# Tuning a minibinder against a winged helix-turn-helix regulator

The target was a winged helix-turn-helix transcriptional regulator from Alphaproteobacteria.

Target sequence: MMAAPALSSTEEQAELLRVLGHPMRLAVLKELTGGERAVGDIAERTGLGLSVLSQQLAILRKAALVSSRREAKQVFYTIDADQMKVARAVLDALVPEDGTRGASESTRPAEPPRPDVRLGAAMFAQVSRVTR

Starting binder: SNRAFRRMLRSALRYFRREVKKGTFDLGDARWFFLNEAHYAAMDDDDDDDDDDDFFDDFTDFLTTFDRYIRRGASPEAFLRFMERYLRRLERQ

Predicted starting complex, target first:
């Protein structure tokens, strides 16, 4: 059984974060947060050229941040949740410990009756689109 | 250049010539076809075969060249000329 999903060296951790820390790769990953997508759909949604998208997906694939599958002559990409959790753990380890983080937050699923903040964000997004 | 890659391009060229003759050619379909073929080939990477690496490198060069020379709105005839020239260049290698 594998131990906790953690990278074994600082160099490996830095490389994983470097792969994530690129605007084009983040744009690709954002299109995948809702589930798998065909590579052609990713290209349409990101506006990336064919070669550029292929290069970015190859980098993400080599870092194990996405996986792919074939179906009916199409290729689909998905975020690898386990590898994304490894990346998150690297960042979590850098957050200063204040004594309550691990236990407290796992039992409080961030469920304030949340509409006020989300409503404000929705109004802000709406204003941005209207001023076009 | 990879023999299987050249064979795939020739087959694609034959197919797209028919589409142009029939008036059913769509450049967007051609873009997505090659994009999917490139990523499909990358999935045979379970085994690190030298032929597979050459195939993917050839495809990457093809897509880069395609992006450079075939703009949106390029005519079907421009696309076919590009394919023919690209294949001819590969066959000299």
């Amino acid at each position: 059984m594998m131990a906790a999903p953690a990278l074994s060296s600082t160099e490996e951790q830095a490389e994983l974060l470097r792969v994530l820390g690129h605007p084009m790769r983040l744009a690709v990953l954002k299109e995948l947060t809702g589930g798998e997508r065909a590579v052609g759909d990713i290209a349409e949604r990101t506006g990336l050229g064919l070669s550029v998208l292929s290069q970015q997906l190859a980098i993400l694939r080599k870092a194990a941040l996405v996986s792919s599958r074939r179906e009916a002559k199409q290729v689909f990409y998905t975020i690898d949740a386990d590898q994304m959790k490894v990346a998150r753990a690297v960042l979590d380890a850098l957050v200063p410990e204040d004594g309550t983080r691990g236990a407290s937050e796992s039992t409080r699923p961030a469920e304030p009756p949340r509409p006020d903040v989300r409503l404000g964000a929705a109004m802000f997004a709406q204003v941005s689109r209207v001023t076009r | 250049s990879n023999r299987a890659f050249r064979r795939m391009l020739r087959s694609a060229l034959r197919y797209f010539r028919r589409e142009v003759k029939k008036g059913t050619f769509d450049l967007g379909d051609a873009r997505w076809f090659f994009l999917n073929e490139a990523h499909y080939a990358a999935m045979d990477d379970d085994d690190d075969d030298d032929d597979d690496d050459d195939f993917f490198d050839d495809f990457t060069d093809f897509l880069t060249t395609f992006d450079r020379y075939i703009r949106r709105g390029a005519s079907p005839e421009a696309f076919l000329r590009f394919m023919e020239r690209y294949l001819r260049r590969l066959e000299r290698q």

Every structure and outcome here reflects a computer prediction, not a laboratory measurement.

## 1. p.His39Arg/p.Leu63Phe

The first candidate changed the binder's His39, in helix 2, and Leu63, in helix 3. Neither had known partners, because the starting design could not be placed reliably on the target. Under these mutations, the predicted interface became weaker. The placement stayed uncertain, and the start remained the working design.

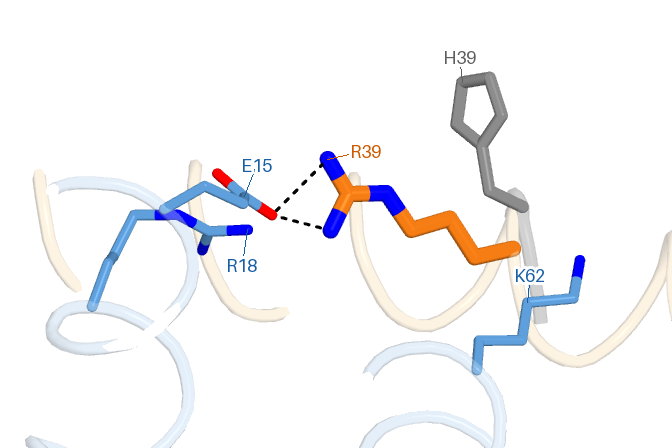
p.His39Arg near target Glu15, Arg18 and Lys62, with the old binder overlaid on the new pose (old side chain gray, new one orange, target residues blue). Throughout, dashed lines are the polar contacts of just the one model drawn; some don't hold up in repeat predictions, and the text doesn't count them.

## 2. p.Leu35Met

Binder Leu35, in helix 2 and also without assignable contacts, became the more flexible methionine. Upon this mutation, the complex was predicted to form less readily. No trustworthy pose emerged to explain why.

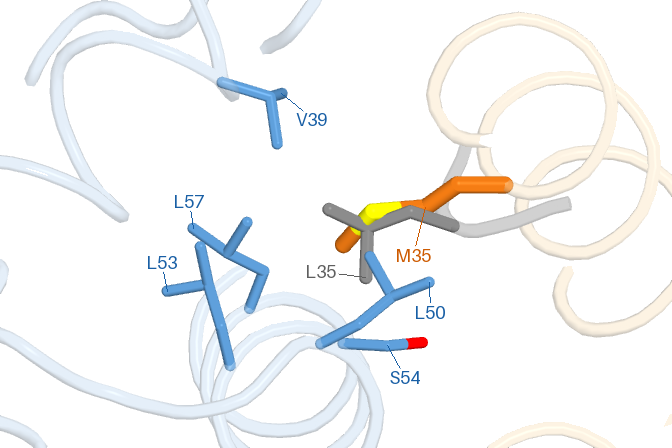
p.Leu35Met beside target Val39, Leu50, Leu53, Ser54 and Leu57, with the old binder overlaid on the new pose.

## 3. p.Ala42Val/p.Met43Gly

These neighbors in binder helix 2 had no established partners. Relative to the working design, the pair weakened the predicted association. Docking remained unresolved. Valine and glycine both suit helices less than the residues they replaced, which may have contributed.

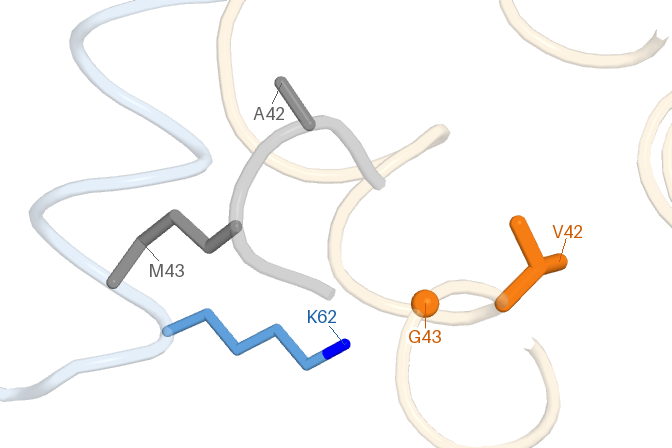
p.Ala42Val/p.Met43Gly near target Lys62, with the old binder overlaid on the new pose.

## 4. p.His39Met

Binder His39, its contacts still unknown, was exchanged for a nonpolar chain. The modelled interface became weaker, and without a dependable pose the cause stayed open.

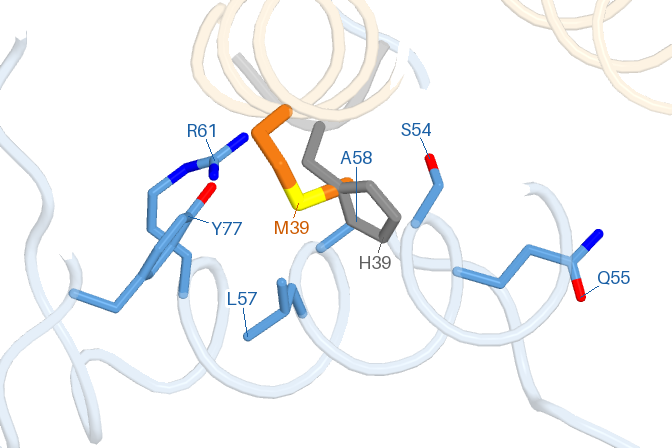
p.His39Met among target Ser54, Gln55, Leu57, Ala58, Arg61 and Tyr77, with the old binder overlaid on the new pose.

## 5. p.Arg31Lys/p.Met43Glu

This candidate kept a positive charge at binder position 31 and added a negative one at 43, both in the still unplaced helix 2. The complex was expected to form less readily. Its geometry was too uncertain to implicate either mutation.

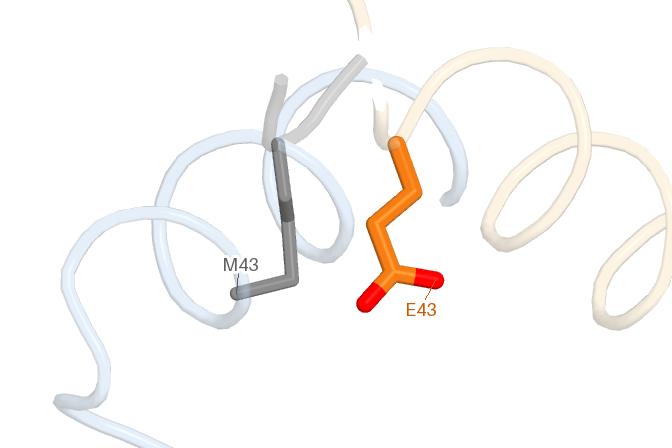
p.Met43Glu, with the old binder overlaid on the new pose and no target residue close enough to draw.

## 6. p.Asn36Val/p.Tyr40Gln

Binder helix 2 gave up an amide at 36 and an aromatic ring at 40, neither with defined partners. Together, the mutations weakened the predicted association. Again no reliable pose appeared, and the starting sequence stayed in place.

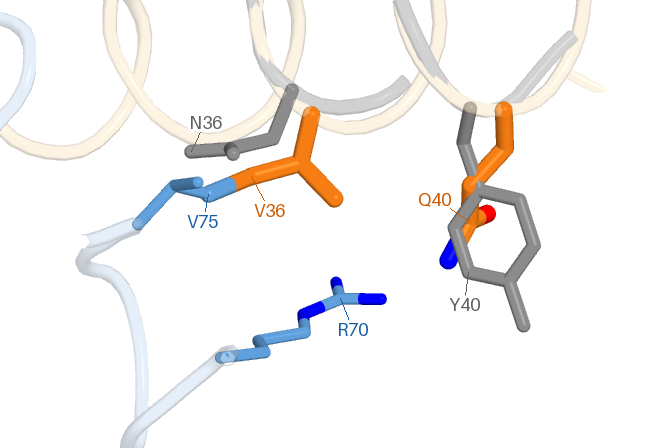
p.Asn36Val/p.Tyr40Gln near target Arg70 and Val75, with the old binder overlaid on the new pose.

## 7. p.Asp67Glu

Binder Asp67, in helix 3 and without known contacts, gained a methylene group while keeping its charge. Under this mutation, the predicted interface became much stronger, and the candidate became the working design.

The binder now had a credible pose, with helix 2 against the target, yet Glu67 made no consistent contact. Glutamate favors helices more than aspartate does, so it may have steadied the binder's fold, but the contacts did not explain the gain.

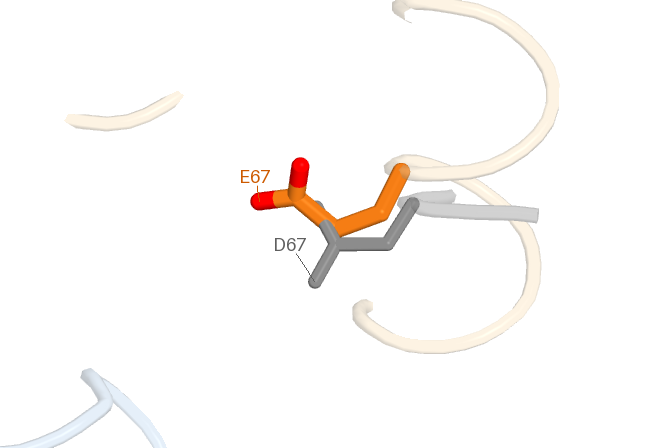
p.Asp67Glu, with the old binder overlaid on the new pose and no target residue within drawing range.

## 8. p.Leu35Arg/p.His39Phe

In helix 2, binder Leu35 rested on target Val39 and Leu50. Binder His39 lay against target Val39, Ser54, Leu57, Val75 and Tyr77, hydrogen bonding to the serine and tyrosine. Upon the double mutation, the complex was predicted to form far less readily.

The pose became unreliable. Arginine would bring charge to a greasy patch, and phenylalanine cannot make histidine's hydrogen bonds, so either could have been responsible.

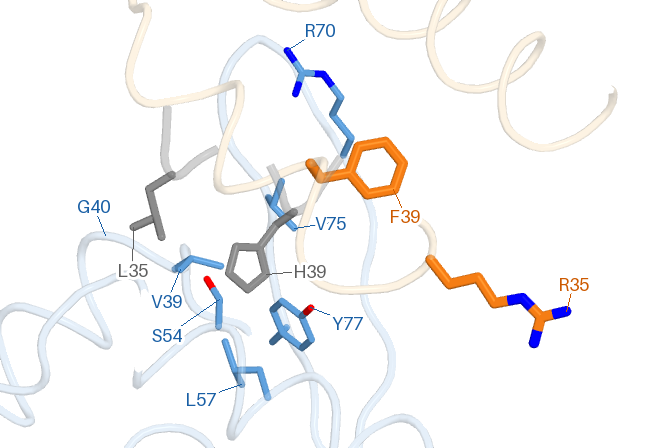
p.Leu35Arg/p.His39Phe with target Val39, Gly40, Ser54, Leu57, Arg70, Val75 and Tyr77.

## 9. p.Met43Ile

Binder Met43 reached from helix 2 to target Ser68, Arg69 and Val75. Relative to the working design, isoleucine greatly weakened the predicted association.

Ile43 kept target Ser68 and Val75 but lost Arg69, and binder Trp32 came away from target Leu50. In this pose, the shorter, branched side chain may have fitted the target's strands poorly.

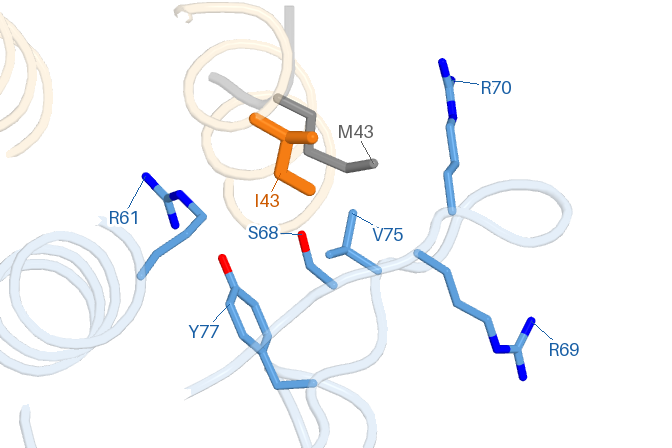
p.Met43Ile with target Arg61, Ser68, Arg69, Arg70, Val75 and Tyr77.

## 10. p.His39Thr/p.Met83Leu

Binder His39 was hydrogen bonded to target Ser54 and Tyr77 amid nonpolar neighbors, while binder Met83, in helix 4, had no lasting target contact. Under these mutations, the modelled interface became stronger, and both were carried forward.

The pose shifted. Thr39 nestled against target Ser54, Leu57 and Ala58 and hydrogen bonded to Arg61, while Leu83 stayed off the interface. Target Lys73 gained a salt bridge with binder Glu19 and a backbone hydrogen bond with binder Thr24. Binder Trp32 traded target Glu44 for Val39, and binder Asn36 lost its contact with target Gln74 and its bond to the Val75 backbone.

A small polar residue at 39 plausibly allowed this seating, although its effect was not separated from that of Leu83.

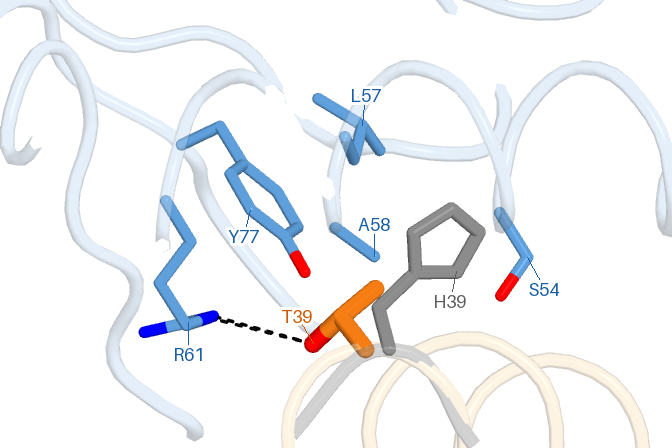
p.His39Thr with target Ser54, Leu57, Ala58, Arg61 and Tyr77, the old binder overlaid on the new pose.

## 11. p.Tyr40Met

Binder Tyr40, in helix 2, both leaned on target Arg61 and hydrogen bonded to it. Upon this mutation, the complex was predicted to form much less readily.

Met40 only grazed the arginine. Tyrosine probably suited this spot because it combines a flat ring to pack against with a hydroxyl to accept a hydrogen bond.

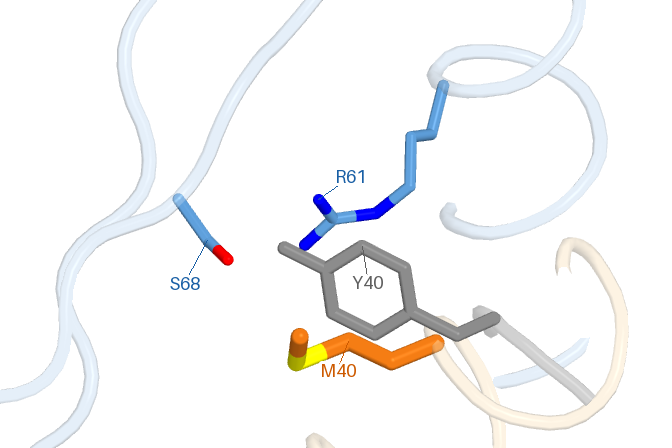
p.Tyr40Met with target Arg61 and Ser68.

## 12. p.Asp29Ala/p.Met43Ile

In helix 2, binder Asp29 touched target Lys73, and binder Met43 now lay against target Arg61 and Lys62. Relative to the working design, this pair strengthened the predicted association and was kept.

Ala29 and Ile43 had the same partners as before, so the contacts offered no clear explanation. Isoleucine had fared badly in candidate 9, but position 43 then faced the target's strands rather than a helix. The new surroundings may have suited it, or alanine's liking for helices may have outweighed a cost.

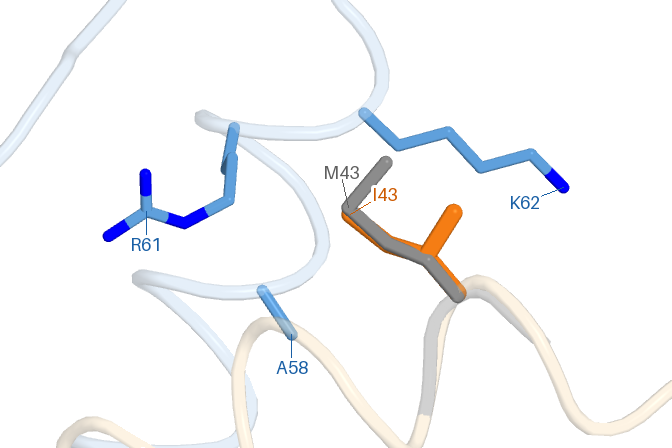
p.Met43Ile with target Ala58, Arg61 and Lys62.

## 13. p.Thr64Ala

Binder Thr64, in helix 3, had no persistent target contact. Under this mutation, the predicted interface became neither appreciably stronger nor weaker. Ala64 also stayed clear of the target, which probably explained the indifference, and it was not adopted.

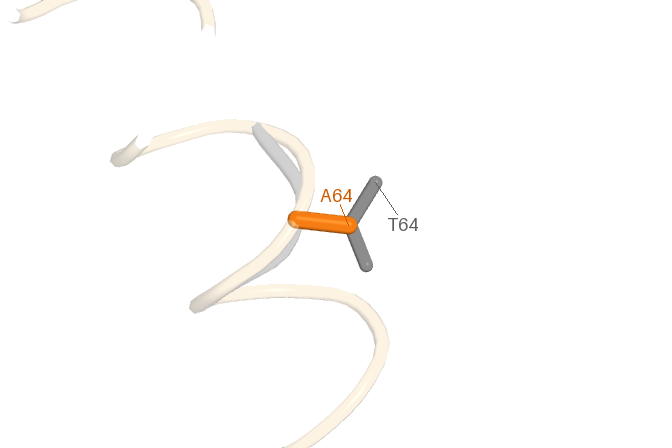
p.Thr64Ala, with no target residue near enough to show.

## 14. p.Gly28Arg/p.Thr60Phe

Binder Gly28, in helix 2, had no regular partner, whereas binder Thr60, in helix 3, hydrogen bonded to target Ser51. Upon these mutations, the complex was expected to form far less readily.

The binder could no longer be placed with confidence. Phenylalanine removed the bonding hydroxyl and added bulk, though Arg28 could also have interfered.

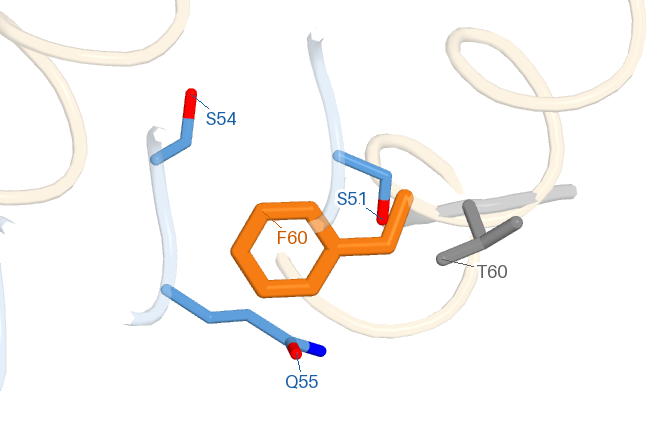
p.Thr60Phe with target Ser51, Ser54 and Gln55.

## 15. p.Tyr40Met/p.Thr60Phe

This candidate replaced binder Tyr40 and Thr60, the hydrogen-bond partners of target Arg61 and Ser51 respectively. Relative to the working design, it sharply weakened the predicted association.

No dependable pose remained. Since p.Tyr40Met had been damaging alone, the result could not establish a separate cost for Phe60.

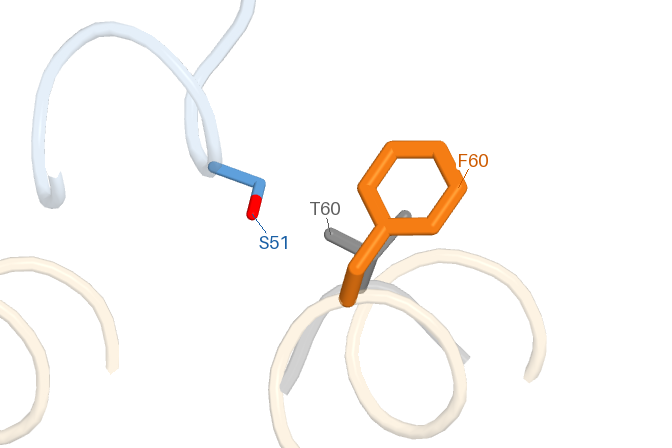
p.Thr60Phe near target Ser51, with the variant overlaid on the earlier design's pose.

## 16. p.Tyr15Gln/p.Trp32Glu

Binder Tyr15, in helix 1, just brushed target Arg70, while binder Trp32, in helix 2, covered target Val39, Gly40 and Leu50. Under these mutations, the modelled interface became much weaker.

The pose again turned uncertain. Putting a charge in place of a broad ring on a nonpolar patch seemed the likelier cause, but neither mutation was tested alone.

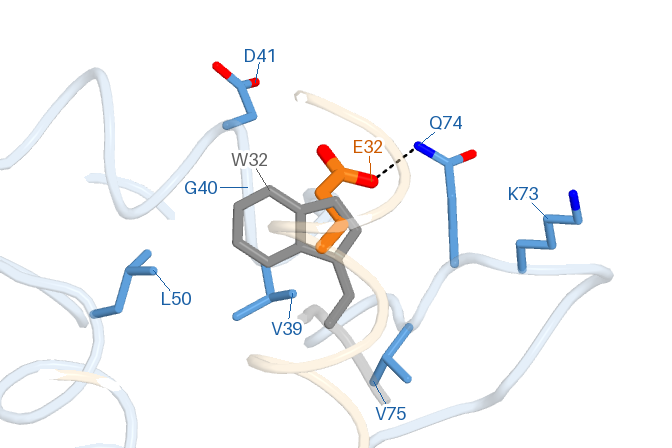
p.Trp32Glu with target Val39, Gly40, Asp41, Leu50, Lys73, Gln74 and Val75.

## What the predictions favored

The best design was candidate 12, carrying p.Asp29Ala/p.His39Thr/p.Met43Ile/p.Asp67Glu/p.Met83Leu. It had a confidently modelled interface and was predicted to bind far better than the start.

Final binder: SNRAFRRMLRSALRYFRREVKKGTFDLGAARWFFLNEATYAAIDDDDDDDDDDDFFDDFTDFLTTFERYIRRGASPEAFLRFLERYLRRLERQ

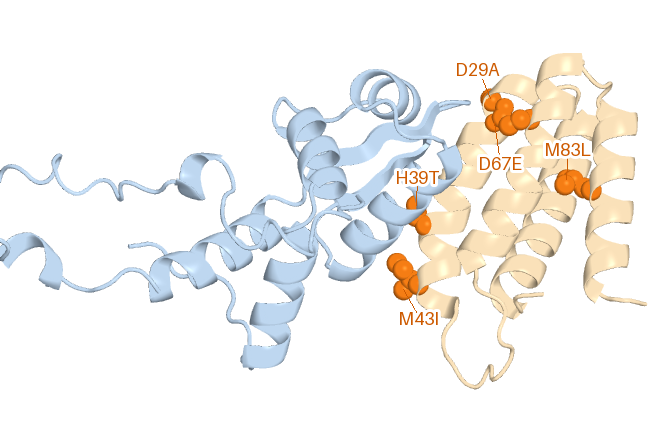
The whole final complex, with the target pale blue, the binder pale orange and side chains that differ from the start as orange spheres.

The predictions favored nonpolar cover for target Val39 and Leu50, supplied by binder Trp32 and Leu35, with binder Leu63 also on Leu50. Nearby, binder Phe56 and Phe59 lay along the target helix bearing Ser51 to Ala58.

Target Arg61 drew neutral hydrogen-bond partners: binder Asn36, a compact Thr39 and an aromatic Tyr40, with Ile43 packed alongside. Asn36 and Thr39 also bonded to target Tyr77. Elsewhere, binder Thr60 offered a hydroxyl to target Ser51, and the acidic binder Glu19 paired with Lys73 in a target loop. Away from the interface, glutamate was strongly preferred to aspartate at binder position 67.

The clearest thing to avoid was giving up binder Tyr40. Charge at binder positions 32 or 35 and a bulky ring at 60 also looked unfavorable, though these were seen only in paired mutations. Isoleucine at 43 appeared in both a worse and a better candidate, so the predictions favored judging that position in its current pose.